Researcher: The most distinctive residue of this site is a methionine on one of the target's helices, with binder side chains gathered around it. The target is a cofilin/actin-depolymerizing factor homolog-related protein from Anaeramoeba flamelloides, possibly a single domain of it.

Target sequence: MTGILPTNECIEQFHEFKFSKEDRFIIYKMDEKLTQIEVEKRGTKKESFEEFYNQLPRDDCRYICYHYDFDVNGQQRSKLIFIGWIPSTSKLKNKMIYATTLLSFKNKLRGIGISLQINSPKDLNEERILERIMSKVRK

Starting minibinder, 72 residues: QYLNKKEEARLLSALEAMLKDVMAKAGGRSKKDVQKEVEDKVIRMIKGGMVSDAQNEKMLKLLEKYGIDINN

Co-folded model of the target and the binder:
Amino acid sequence: MTGILPTNECIEQFHEFKFSKEDRFIIYKMDEKLTQIEVEKRGTKKESFEEFYNQLPRDDCRYICYHYDFDVNGQQRSKLIFIGWIPSTSKLKNKMIYATTLLSFKNKLRGIGISLQINSPKDLNEERILERIMSKVRK
Amino acid sequence: QYLNKKEEARLLSALEAMLKDVMAKAGGRSKKDVQKEVEDKVIRMIKGGMVSDAQNEKMLKLLEKYGIDINN
């Protein structure tokens, strides 16, 4: 068995999103019966990180692709980040299924170099994202 | 890829060992506190793993056997 799969639209919209200069994030969720991954919504670069963060459910799971812009030594850079949003307050069955599907789904989204699995809402913040980005750069 | 039969058996054995240990030490603790400890430990056990739907179902059945509410 191949596990829980994204709809074709998930992959198609990711391709558009990956090369977009105007999109900030794409949020994915599984359907209620946990049979497939679907696109929930997208956001533009007019939205701040805080505005994105406040959209995330505190007792339910999501996957996110996020265009993260940052400055390194005066140079503007951008990284495509995958976030597994799996709050500890989510239903156990949902947390397990999202956690075990994370790598398979991420691997279908070519070009993502940095991923995070977040189990406490407070652990998703710009400092943590930047820290993860910088650890990869220093290899 | 997904866990092979040997890896699956080790994961299920580890899960059951953890459940037995938590339940043996649960005396006097609330059901909510025990539930949270088990949930946190299970999520750490499967983090980053390639677990199939069938393997997840086996894990869920084992959790239910030990009184863990999988739908809460």

Modeller: That methionine is the target's M96. All the structures and outcomes here come from computational prediction, and none is measured in an assay.

Researcher: Taking the starting design as the current lead, how would you categorise the binder substitution N56->S?

Modeller: Affinity-reducing, by prediction. N56, in the binder's third helix, hydrogen-bonds to the target's T100 and rests against it. Serine only grazes target residues M96, I97 and T100, and is probably too short to make that bond. N56 stays.

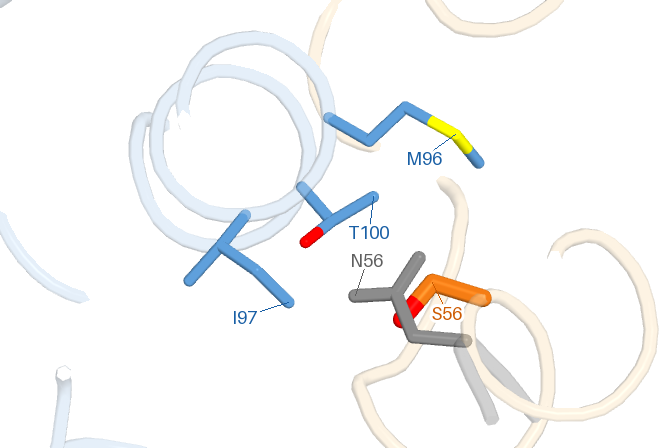
N56->S is shown with the old side chain in gray, the new one in orange, and target residues M96, I97 and T100 in blue. Here and below, any dashes link polar atoms that lie close in one sampled model; the text goes by what most predictions agree on, which may be fewer bonds.

Researcher: Would the L63->A + I70->T variant be a stronger or a weaker candidate?

Modeller: Weaker, the prediction suggests. In the third helix, L63 lies against the target's M96, a contact alanine gives up. I70, in the tail loop, shares a backbone hydrogen bond with the target's K93, whereas threonine only brushes L92 and K93. The binder's D53 also leaves the target's G3. Either substitution could be responsible, and neither is kept.

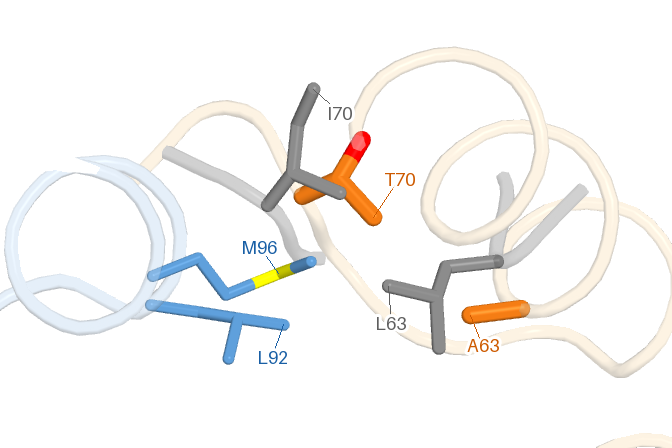
L63->A + I70->T, with target residues L92 and M96.

Researcher: If we introduce S52->T, should we expect the binder to improve?

Modeller: Yes, improvement is expected. S52, in the loop before the third helix, has no stable contact, while threonine meets the target's M1. The binder's Y2 also gains contact with the target's G3, and its D53 forms a backbone hydrogen bond with the target's T2. The added methyl may help settle this loop against the target's N-terminus. This variant becomes the current lead.

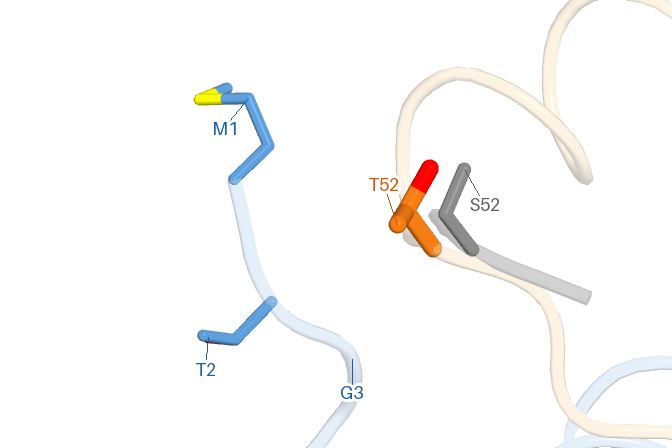
S52->T, with target residues M1, T2 and G3.

Researcher: Does D40->L + D53->Y cost us anything?

Modeller: Yes, predicted binding falls. In the second helix, leucine loses D40's faint contact with the target's S88. Tyrosine at 53 lies against target residues G3 and I4, but the backbone bond to T2 disappears. The binder's Y2 loses its hold on G3 and its M50 leaves the target's S104, although N56 gains contact with M96. The ring may disturb the fit at the target's N-terminus, but the two effects aren't separated. Both are dropped.

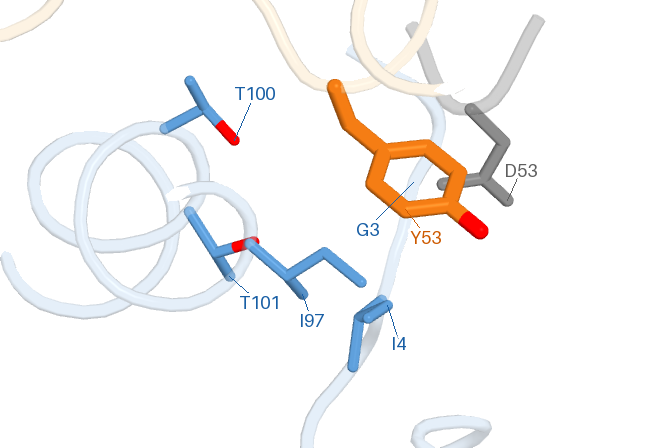
D53->Y, with the old binder laid onto the new pose near target residues G3, I4, I97 and T100.

Researcher: How would you classify D40->S alone: enhancing, neutral or detrimental?

Modeller: Neutral, as computed. Serine also loses the glancing contact with the target's S88, so that contact seems dispensable. This casts suspicion on D53->Y in the previous pair, though leucine at 40 could have a cost of its own. The current lead keeps D40.

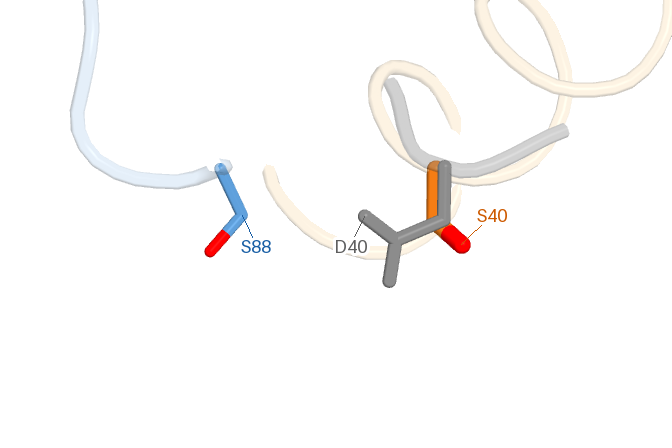
D40->S, with target residue S88.

Researcher: If L63->I were made, would binding suffer?

Modeller: No, it is predicted to hold steady. Leucine and isoleucine both sit against the target's M96, so a similarly sized hydrophobic side chain appears to serve despite different branching. L63 stays.

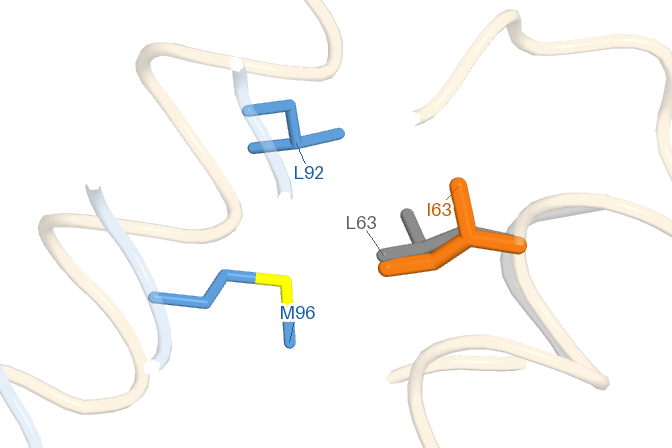
L63->I, with target residues L92 and M96.

Researcher: Which category does I68->V fall into?

Modeller: Affinity-neutral, by prediction. This binder loop residue only skims the target's L92 in either form, so trimming it probably removes little. The binder's Y2 stops resting on the target's G3, without evident penalty. The current lead is unchanged.

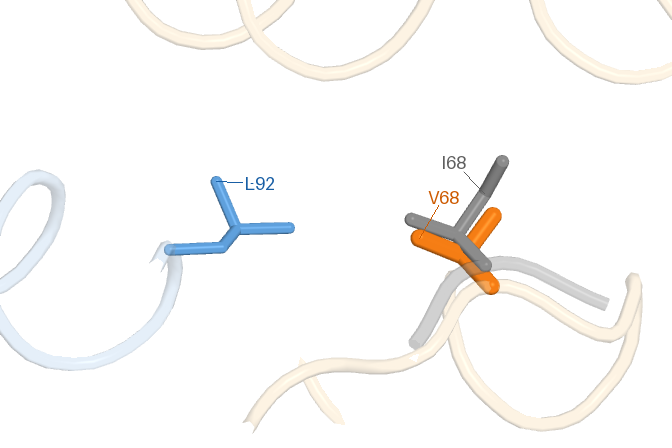
I68->V, with target residue L92.

Researcher: Is T52->D + M59->N a stronger or a weaker candidate?

Modeller: Far weaker, as modelled. In the current lead, T52 contacts the target's M1, and M59, in the third helix, lies against the target's M96. The variant cannot be placed reliably on the target, so there are no new contacts to interpret. Putting a charge and a polar amide where there is nonpolar packing plausibly hurts, but the blame can't be divided. Neither is kept.

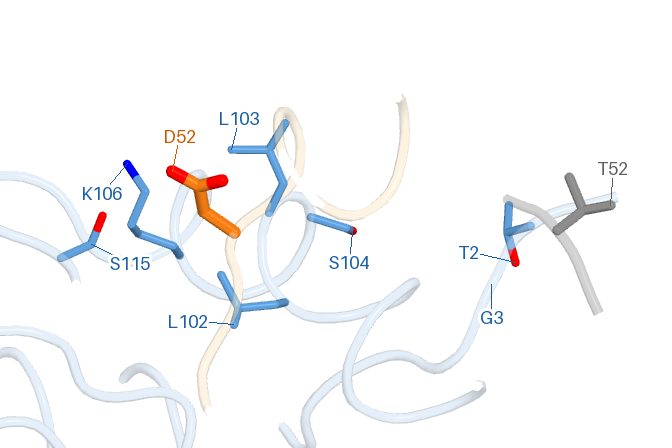
T52->D, with the variant laid onto the earlier design's pose near target residues including T2, G3, L103 and S104.

Researcher: Should we expect an improvement from I43->M?

Modeller: Yes, a gain is predicted. Both side chains reach from the second helix to the target's K95 and M96, and the binder's I70 now also nestles against the target's K93. Unbranched, flexible methionine may fit this surface better, though its unchanged partners don't establish that. It joins T52 in the current lead.

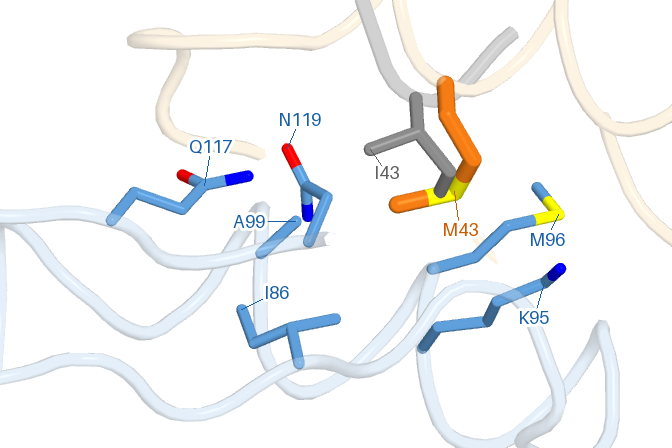
I43->M, with target residues including I86, K95, M96 and A99.

Researcher: Does E39->K cost anything in binding?

Modeller: Yes, the predicted loss is large. E39, in the second helix, touches the target's L92 and forms a salt bridge with its K95. Lysine keeps the L92 contact but loses the bridge and puts a positive charge near another, which is the likely cause. The binder's Y2 also loses its hydrogen bond to the target's G3 backbone, while M43 gains contact with L92. E39 stays.

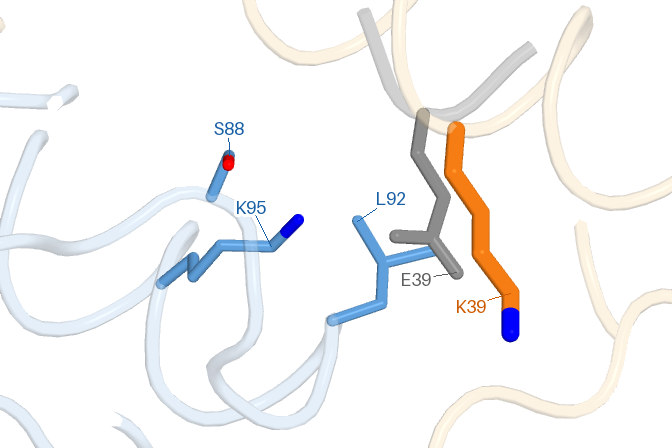
E39->K, with target residues S88, L92 and K95.

Researcher: Is I46->F enhancing, neutral or detrimental?

Modeller: Detrimental, in the prediction. At this second-helix position, both residues contact the target's M96 and T100, but with phenylalanine the binder's M59 comes off M96. The larger ring may crowd a neighbour out of the shared patch. The current lead keeps I46.

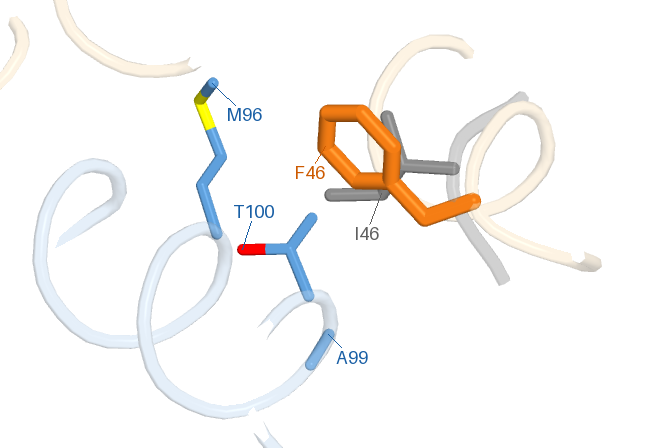
I46->F, with target residues M96, A99 and T100.

Researcher: Would binding suffer with E39->W?

Modeller: Yes, it is expected to suffer badly. Tryptophan lies against target residues I86, K95 and M96 but cannot form the salt bridge. The binder's M43 shifts from K95 and M96 to the target's A99, and I46 loses M96 too. Bulk may contribute, but both replacements at 39 remove the charge pair, suggesting that the acid matters. E39 stays again.

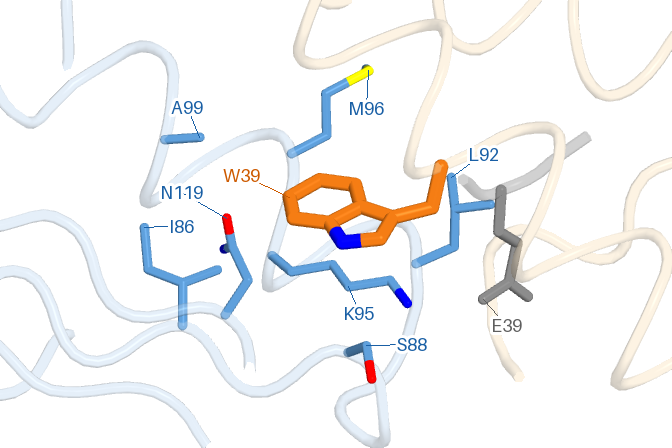
E39->W, with target residues including I86, L92, K95 and M96.

Researcher: How would you categorise D69->W?

Modeller: Affinity-neutral, as computed. Either residue in this tail position only grazes the target's L92, so the ring apparently finds little surface to use. The binder's I70 no longer nestles against the target's K93, at no clear cost. D69 is retained.

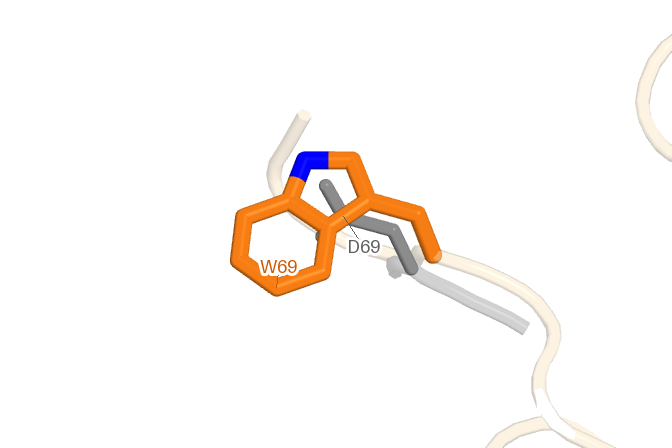
D69->W, with no target residue close enough to be drawn.

Researcher: Would I70->V + N72->L make a stronger or a weaker candidate?

Modeller: Neither; it is modelled as equivalent. Valine loses the packing against the target's K93 but keeps the backbone hydrogen bond. Position 72 just brushes target residues S90, K91 and L92 either way. The earlier variant containing I70->T loses that bond and declines, hinting that the bond matters more than the packing, although L63->A confounds the comparison. Neither substitution is carried forward.

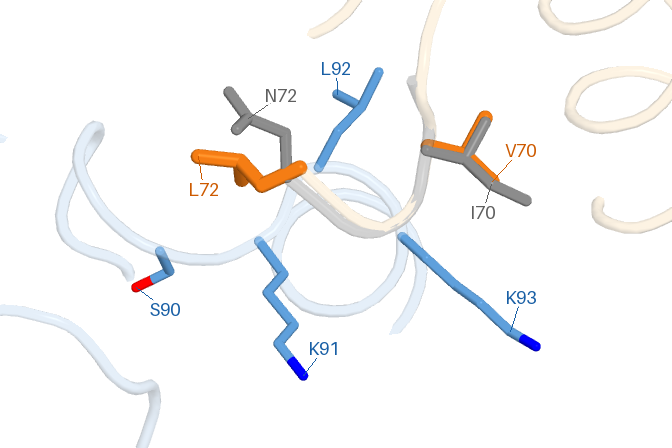
I70->V + N72->L, with target residues S90, K91, L92 and K93.

Researcher: If we introduce G49->L + L60->F, should the binder improve?

Modeller: Yes, improvement is expected. L60, in the third helix, contacts the target's K93 and M96, and phenylalanine keeps both while reaching I97. Loop position 49 has only marginal contact with the target's A99 and T100, before and after. Wider hydrophobic coverage by the ring is a plausible explanation, but no variant isolates it. Both enter the current lead.

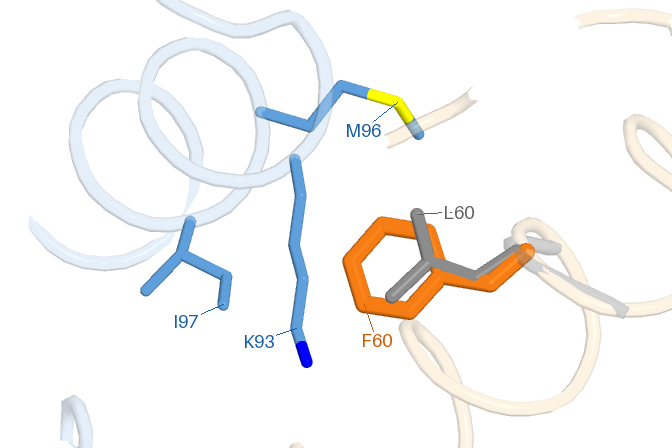
L60->F, with target residues K93, M96 and I97.

Researcher: Does N71->E cost us anything?

Modeller: No, predicted binding holds. N71, in the tail, skims the target's K91 and K93, and glutamate forms a salt bridge with K93. That brings no clear gain, perhaps because a charge pair near a mobile chain end competes with water. N71 stays.

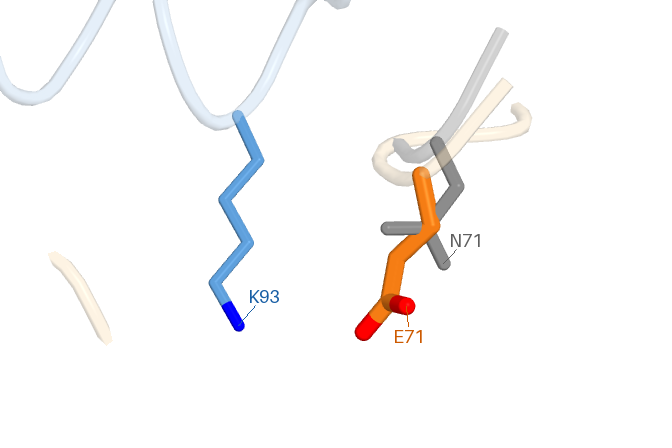
N71->E, with target residue K93.

Researcher: Which design ranks best overall?

Modeller: The one carrying I43->M + G49->L + S52->T + L60->F. It is predicted to be far better than the start, and its interface is modelled with confidence.

Final sequence: QYLNKKEEARLLSALEAMLKDVMAKAGGRSKKDVQKEVEDKVMRMIKGLMVTDAQNEKMFKLLEKYGIDINN

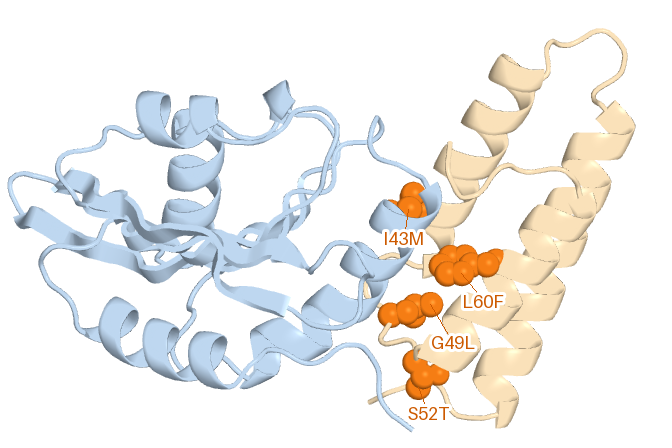
The whole final complex, with the target in pale blue, the binder in pale orange, and side chains that differ from the start as orange spheres.

Researcher: What does this target want from a binder?

Modeller: The predictions favor a hydrophobic cluster around the target's M96, built from binder residues V42, M43, I46, M59, F60 and L63. Shape matters within it: methionine is preferred to isoleucine at 43, isoleucine to phenylalanine at 46, and either leucine or isoleucine serves at 63. Phenylalanine at 60 is favored together with leucine at 49.

Around that cluster, they favor glutamate at 39 to pair with the target's K95, asparagine at 56 to hydrogen-bond with its T100, and threonine at 52 beside its N-terminus. The best design also keeps backbone bonds from D53 to the target's T2 and from I70 to its K93. Binder positions 40, 68, 69, 71 and 72 each tolerate a substitution without predicted gain.

They argue most strongly against a positive or bulky aromatic residue at 39, and against aspartate at 52 combined with asparagine at 59. They also disfavor shortening 56, enlarging 46, and the pairs L63->A + I70->T and D40->L + D53->Y, each of which gives up a backbone bond to the target.